# Nanobody substitutions against an SH3b domain-containing protein

The target was an SH3b domain-containing protein from Aurantimonadaceae.

Target sequence: MIRSLILCAATLAALATPATAAEVCGLDPNGDNYLAVREGPGSRFPELTRLGPSTYVDIIDVNASSTWFRVVAEGEPTGWVSARYTCR

Starting nanobody, numbered sequentially rather than by an antibody scheme: QVQLVESGGGLVQAGGSLRLSCAASGFSISNRTVGWYRQAPGKQRELVAALAQYDFTGYADFVEGRFTISRGNAKNTVYLQMNSLSVEDTAVYYCATIDLREDDDEYAYWGQGTQVTVSS

The predicted pose of the binder on its target:
């Protein structure tokens, strides 16, 4: 009477762009010894969190002028950091 | 003594291509963002493309995939490949970099510029 067609929905796995691993570097240990993570690419954007020296990050995006990176750090909100304070 | 010297500008017909070069000295292009800007007469200078470390690139929306920024680390030189040029691309093109001694992310060092003229 009724044919049950179980459609296995093939989930299209999003192609993951390879992230670039880096770490926080170049901070002034005698000044603000942290890297601000911000809601947007610029110092005018609100700060979400702060990363200490040598914190590992994955770089996943860049702004148009290539001065800010969007980064992921374990246990932290994803946000934007000044690109100058990242090293491999 | 950070210095940037542009070259490769000239006259080209619409639909044509040019490759600009930005030779850098006093810093390594692998460690610092380098950007291309342009300025047409009577207009403000505007971003075209930028290259950060780790080969991250940014482009202005008007580029629409026509331009490609790249680098040659052996020559410490950043390139701008410009294809499908139109008369609206006529401008002086500048390369620039940031000053790491300033605690901001503003472009502070500028080359002399190279003229690009697109004829219809």
């Amino acid at each position: 009477m009724i044919r049950s067609l179980i459609l296995c929905a093939a989930t299209l796995a999003a192609l993951a762009t390879p992230a670039t691993a880096a770490e926080v570097c170049g901070l002034d240990p005698n000044g603000d010894n942290y890297l601000a993570v911000r809601e947007g690419p610029g110092s005018r954007f609100p700060e979400l969190t702060r990363l200490g020296p040598s914190t590992y990050v994955d770089i996943i995006d860049v702004n148009a002028s290539s001065t800010w990176f969007r980064v992921v750090a374990e246990g932290e909100p994803t946000g934007w950091v000044s690109a100058r304070y990242t090293c491999r | 003594q950070v210095q940037l010297v542009e070259s490769g500008g000239g006259l080209v017909q619409a639909g044509g291509s040019l490759r600009l070069s930005c030779a850098a000295s006093g810093f390594s292009i692998s460690n610092r963002t380098v950007g291309w800007y342009r300025q047409a007469p009577g207009k403000q200078r505007e971003l075209v493309a930028a290259l950060a470390q780790y080969d991250f690139t940014g482009y202005a929306d008007f580029v629409e995939g026509r331009f490609t920024i790249s680098r040659g680390n052996a020559k410490n030189t950043v390139y701008l490949q410009m294809n499908s040029l139109s008369v609206e691309d006529t401008a002086v093109y500048y390369c620039a970099t940031i000053d790491l001694r300033e605690d901001d992310d503003e472009y502070a060092y500028w080359g002399q510029g190279t003229q690009v003229t697109v004829s219809s």

All structures and binding changes here were computed predictions, not measurements.

## 1. Q53R and F56I

The first candidate changed two CDR2 residues. Gln53 lay against target Phe69 and hydrogen-bonded to Thr86 and the Ala83 backbone, while Phe56 covered target Thr20, Ile59, Val62 and Phe69. For the binder carrying both substitutions, predicted association was strongly disfavored relative to the starting parent.

No reliable binding pose emerged. Arginine may have disturbed the hydrogen bonds, or isoleucine may have covered too little hydrophobic surface, but their effects could not be separated.

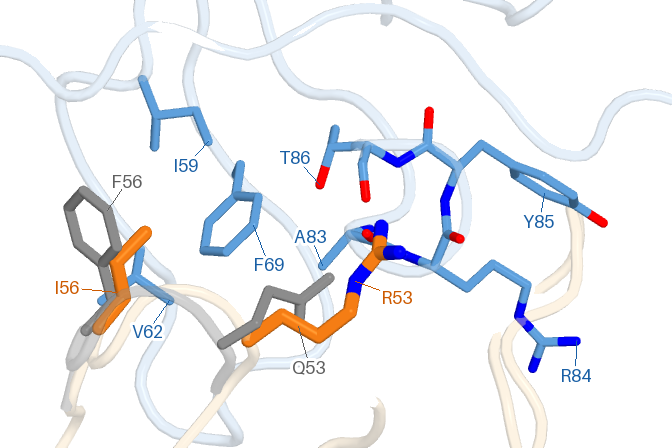
Q53R and F56I laid onto the parent's pose, with old side chains gray, new ones orange and target residues, including Ile59, Phe69 and Thr86, blue. Each close-up shows one of several predicted models, with close polar atoms joined by dashes; some don't hold up in repeat predictions, and the text doesn't count them.

## 2. D99N

Asp99 in CDR3 only grazed target Arg84. Think of D99N as a large downgrade to predicted binding.

The candidate could not be placed with confidence. Asparagine kept the size but removed the charge, so attraction to target Arg84, or support for the loop's shape, may have mattered more than the faint contact suggested.

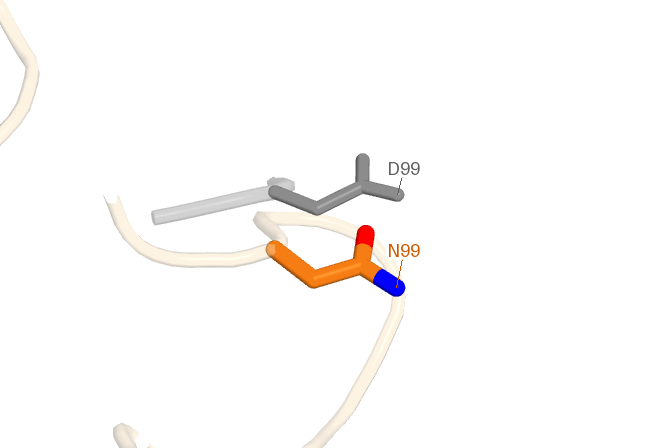
D99N, with no target residue close enough to be drawn.

## 3. Y59Q

Tyr59 in CDR2 made marginal contact with target Ala64. The Y59Q form was predicted to grip the target more tightly, and it became the parent.

The smaller, more flexible glutamine likewise just brushed target Ala64, so the contacts did not explain the gain.

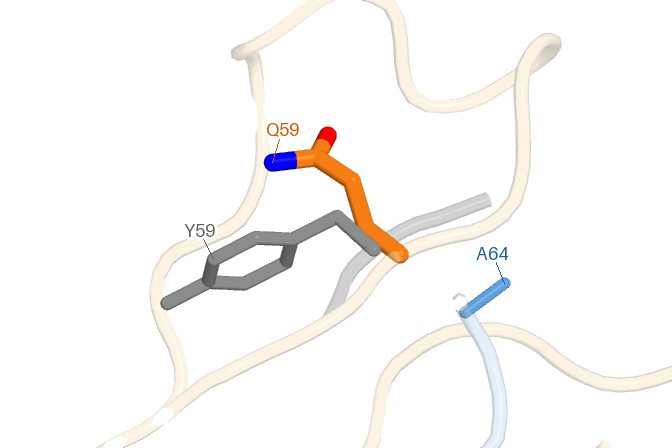
Y59Q beside target Ala64.

## 4. L100D

Leu100 in CDR3 rested against target Arg84 and hydrogen-bonded to it through its own backbone. Were the binder to take on L100D, the expected result would be a loss of binding.

Aspartate kept the backbone bond but gave up the packing. An acid near an arginine can look attractive, yet no salt bridge formed here, and leucine's nonpolar contact was probably worth more than the added charge.

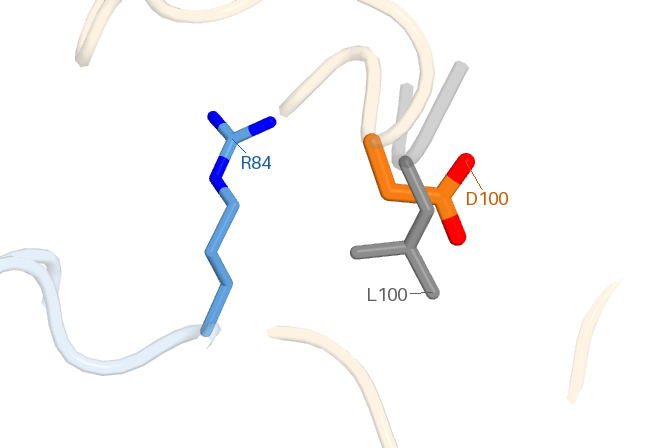
L100D beside target Arg84.

## 5. T57I and I98E

Thr57 in CDR2 lightly touched target Val62 and Ser66, and Ile98 in CDR3 skimmed target Thr67 and Arg84. Together, the substitutions led to a large loss of predicted affinity.

There was no trustworthy complex to inspect. Since neither original residue made much contact, the cause may have lain in the binder's loop conformations, perhaps from putting a charge in place of hydrophobic Ile98. Neither substitution was tested alone.

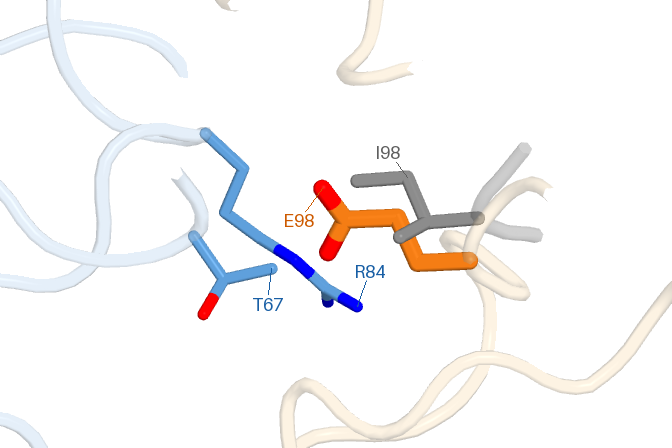
I98E with target Thr67 and Arg84.

## 6. Y54F

Tyr54 in CDR2 sat among target Thr20, Ile59, Phe69 and Arg88, hydrogen-bonding to the target backbone at Thr86 and Arg88. With Y54F, modelled association was favored over the parent, and the substitution was carried forward.

Phenylalanine lost those hydrogen bonds but kept the packing and extended it to target Ala22, Thr86 and Cys87. Burying a hydroxyl means stripping away its water, and without that group the ring probably settled more easily into this partly hydrophobic site.

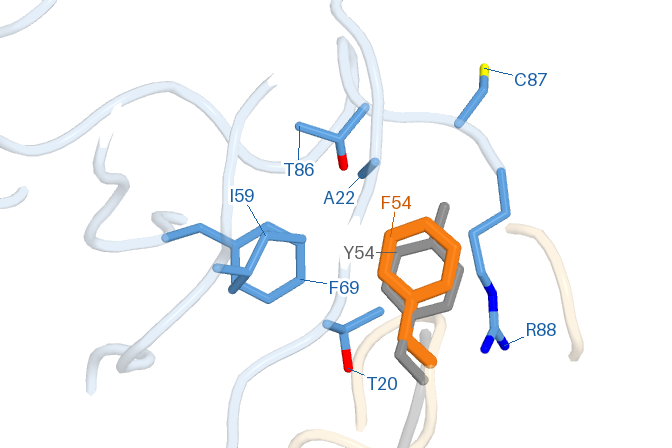
Y54F among target Thr20, Ala22, Ile59, Phe69 and Thr86 through Arg88.

## 7. L100I

In this parent, Leu100 still leaned on target Arg84. L100I amounted to a downgrade in predicted binding.

Isoleucine instead contacted target Trp68 and Ser82, its backbone hydrogen-bonding to the latter, and binder Asp105 lost its salt bridge to target Arg84. Branching closer to the backbone may have rearranged CDR3. As with aspartate, the loss coincided with this position no longer packing against the arginine.

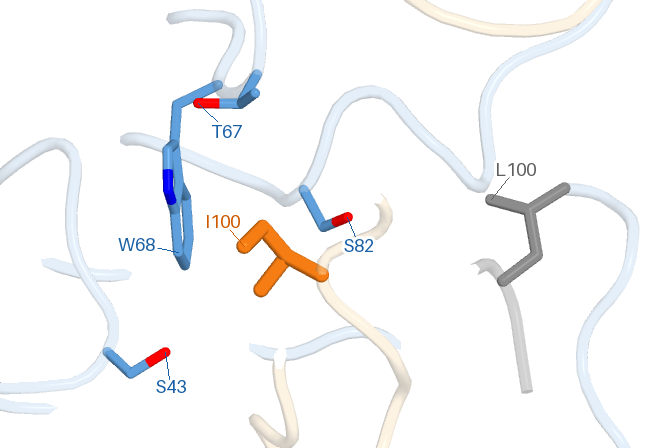
L100I with the parent laid onto the new pose, showing target Ser43, Thr67, Trp68 and Ser82.

## 8. A50Y

Ala50 in CDR2 nestled against target Ser65, with its backbone hydrogen-bonded to target Ser66. The A50Y form was predicted to hold the target far less tightly.

Its position on the target was uncertain. Alanine's methyl group let the target loop approach closely, and a tyrosine ring probably needed more room than was available.

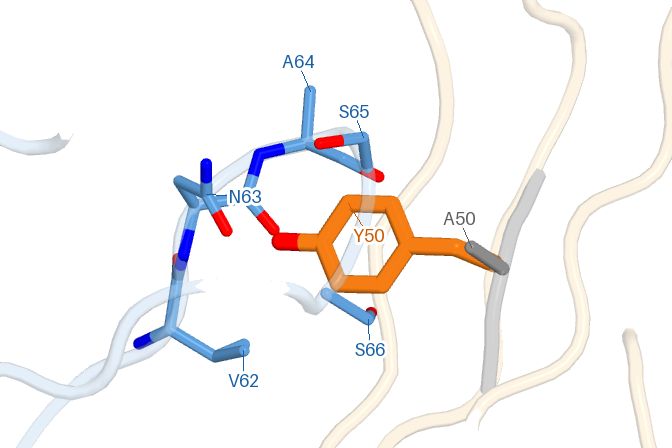
A50Y laid onto the parent's pose beside target Val62 through Ser66.

## 9. T33D

Thr33 in CDR1 touched target Ser66 and hydrogen-bonded to its backbone. When the binder took on T33D, the computed result was a severe loss of binding.

No convincing pose was found. Threonine can donate a hydrogen bond, whereas charged aspartate cannot, so the substitution may have broken that link while burying an unpaired charge.

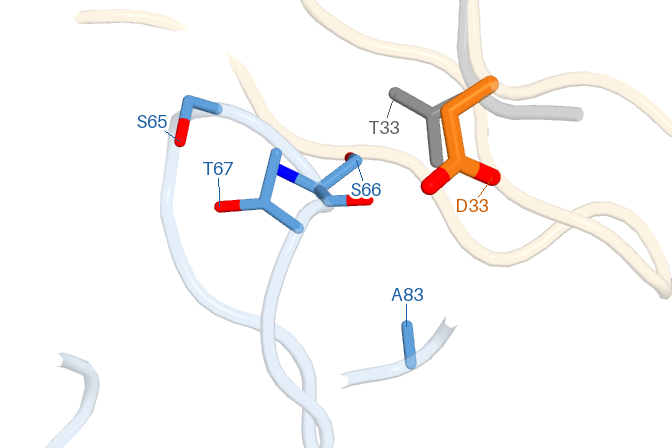
T33D laid onto the parent's pose near target Ser65, Ser66, Thr67 and Ala83.

## 10. D105L

Asp105 in CDR3 formed a salt bridge with target Arg84, hydrogen-bonded to target Ser82 and lay against target Thr67. D105L brought a large drop in predicted affinity.

Leucine fitted against target Thr67, Ala83 and Arg84 but made neither polar interaction. Extra nonpolar contact apparently could not replace charge pairing and hydrogen bonding on this part of the surface.

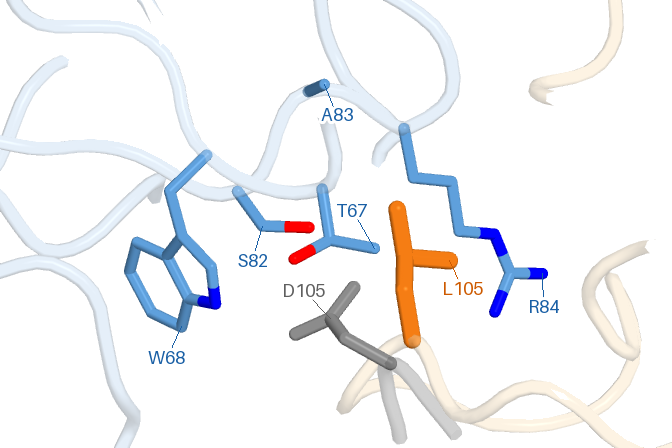
D105L with target Thr67, Trp68, Ser82, Ala83 and Arg84.

## 11. Q53R and D105N

Gln53 contacted target Phe69 and hydrogen-bonded to target Ala83 and Thr86, while Asp105 engaged target Thr67, Ser82 and Arg84. For the candidate carrying both substitutions, computed association was heavily disfavored relative to the parent.

Arg53 touched target Phe69 and Arg84 but kept only the hydrogen bond to the Thr86 backbone. Asn105 hydrogen-bonded to target Ser82 and the Thr67 backbone, with no salt bridge. Elsewhere, binder Asp103 gained a bridge to target Arg84, and binder Phe54 lost contact with target Ala22. Adding a positive charge and removing a negative one beside that arginine was plausibly costly, though each substitution's share was unknown.

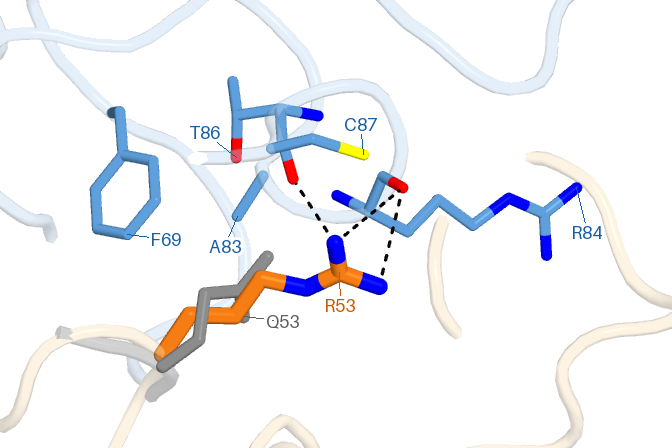
Q53R with target Phe69, Ala83, Arg84, Thr86 and Cys87.

## 12. G58E

Gly58 in CDR2 used its backbone to hydrogen-bond to target Ser66. Think of G58E as a major downgrade to modelled binding.

The prediction gave no dependable arrangement of the two proteins. Having no side chain, glycine permits a very close approach, which glutamate likely obstructed. Repulsion from nearby target Asp61 may have added to the cost.

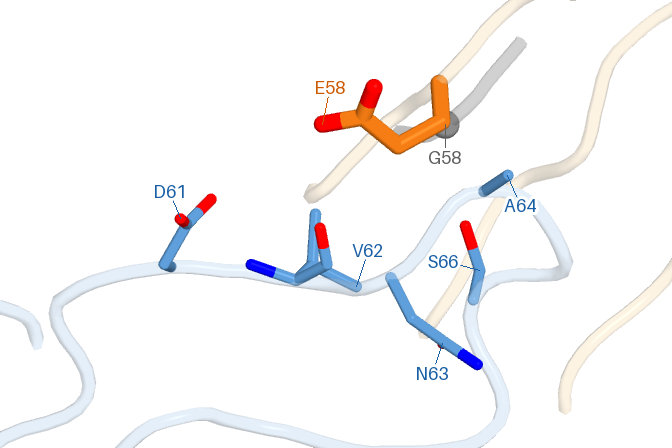
G58E near target Asp61 through Ala64 and Ser66.

## 13. Q59P

Gln59 in CDR2 had only a glancing contact with target Ala64. The Q59P form was expected to grip the target much less tightly.

Proline faintly touched target Asp61, Asn63 and Ala64, and the backbone hydrogen bond from binder Ala50 to target Ser66 disappeared. Proline restricts the backbone and lacks an amide hydrogen, so it may have distorted the neighboring binder strands.

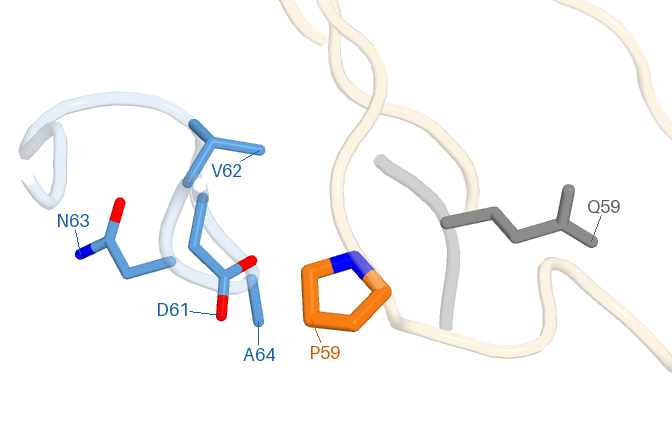
Q59P with the parent laid onto the new pose, showing target Asp61 through Ala64.

## 14. F56W and Y107F

Phe56 in CDR2 covered target Thr20, Ile59, Val62 and Phe69, and Tyr107 in CDR3 hydrogen-bonded to the backbone of target Ser65. When the binder took on both substitutions, the predicted result was improved binding, and this candidate became the parent.

Trp56 hydrogen-bonded to target Thr20 and spread across Ile59, Ile60, Asp61, Val62 and Phe69. Phe107 gave up the tyrosine's hydrogen bond and rested on target Thr67. Tryptophan's broader ring and its NH donor offered a plausible explanation, but the gain belonged to the pair.

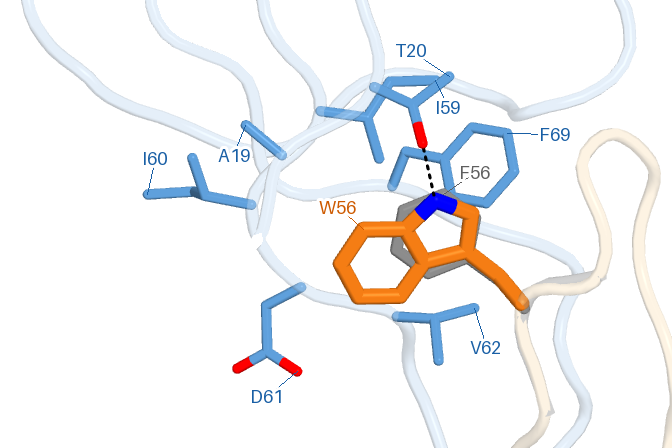
F56W with target Ala19, Thr20, Ile59 through Val62, and Phe69.

## 15. T33Y and Q59L

Thr33 retained its packing and hydrogen bond with target Ser66, and Gln59 now shared a backbone-to-backbone hydrogen bond with target Ala64. The double substitution gave a steep loss of predicted affinity.

The binding pose was too uncertain to interpret. Tyrosine may have crowded target Ser66, which together with T33D would suggest a need for a small, neutral residue at binder position 33. A contribution from Q59L could not be excluded.

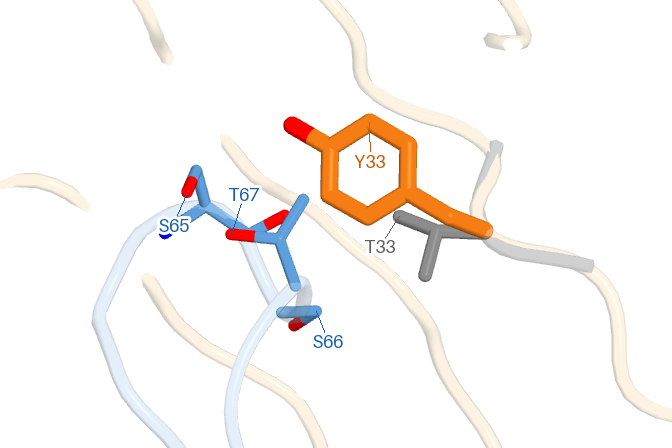
T33Y laid onto the parent's pose beside target Ser65, Ser66 and Thr67.

## 16. G58F and D103F

The Gly58 backbone hydrogen-bonded to target Ser66, and Asp103 in CDR3 hydrogen-bonded to target Tyr85. For the binder carrying both phenylalanines, predicted association was strongly disfavored relative to the parent.

No credible pose resulted. Crowding at binder position 58 would agree with G58E, although removing the Asp103 carboxylate could also have hurt.

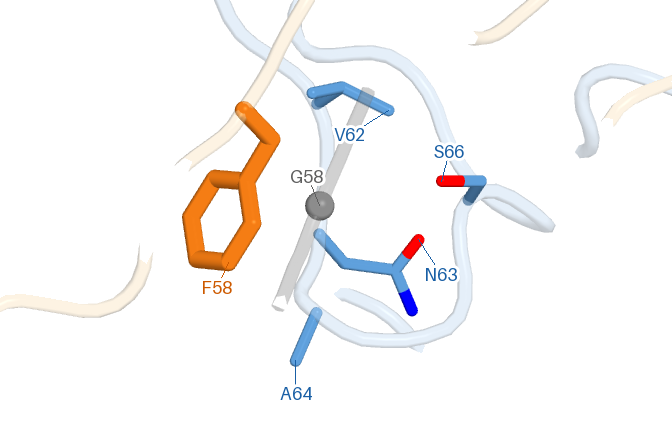
G58F near target Val62, Asn63, Ala64 and Ser66.

## The best design and what the target wanted

Candidate 14 was the best overall, carrying Y54F, F56W, Y59Q and Y107F. Its interface was modelled with confidence, and its predicted binding was far better than that of the start.

Final sequence: QVQLVESGGGLVQAGGSLRLSCAASGFSISNRTVGWYRQAPGKQRELVAALAQFDWTGQADFVEGRFTISRGNAKNTVYLQMNSLSVEDTAVYYCATIDLREDDDEFAYWGQGTQVTVSS

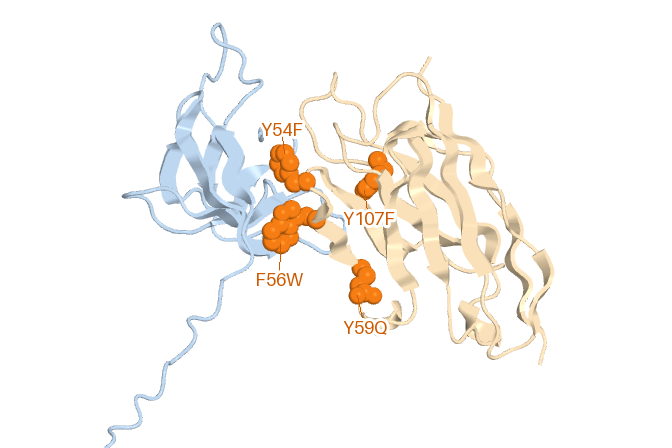
The final complex, with the target pale blue, the binder pale orange and side chains that differ from the start as orange spheres.

The predictions favored aromatic CDR2 side chains on the hydrophobic patch around target Ile59 and Phe69. Phenylalanine was preferred to tyrosine at binder position 54, and Trp56 was favored when paired with Phe107 in CDR3. Beside that patch, neutral binder Gln53 supplied hydrogen bonds to target Ala83 and Thr86. Both candidates with arginine there fared badly, though each carried another substitution.

Along the target loop from Ala64 to Ser66, they favored small binder residues that allowed close hydrogen bonding: Thr33, Ala50 and Gly58. Bulky or charged replacements were the ones to avoid. At binder position 59, glutamine was preferred to tyrosine and strongly preferred to proline.

Around target Arg84, they favored an acidic CDR3 that kept Asp99 and the salt-bridging Asp105, with Leu100 providing nonpolar contact. The binder's Glu102 and Asp104 backbones also held that arginine, while Asp103 bonded to target Tyr85. Placement seemed to matter more than total charge, since candidates that added an acid at binder position 100, or at 98 alongside T57I, lost predicted affinity.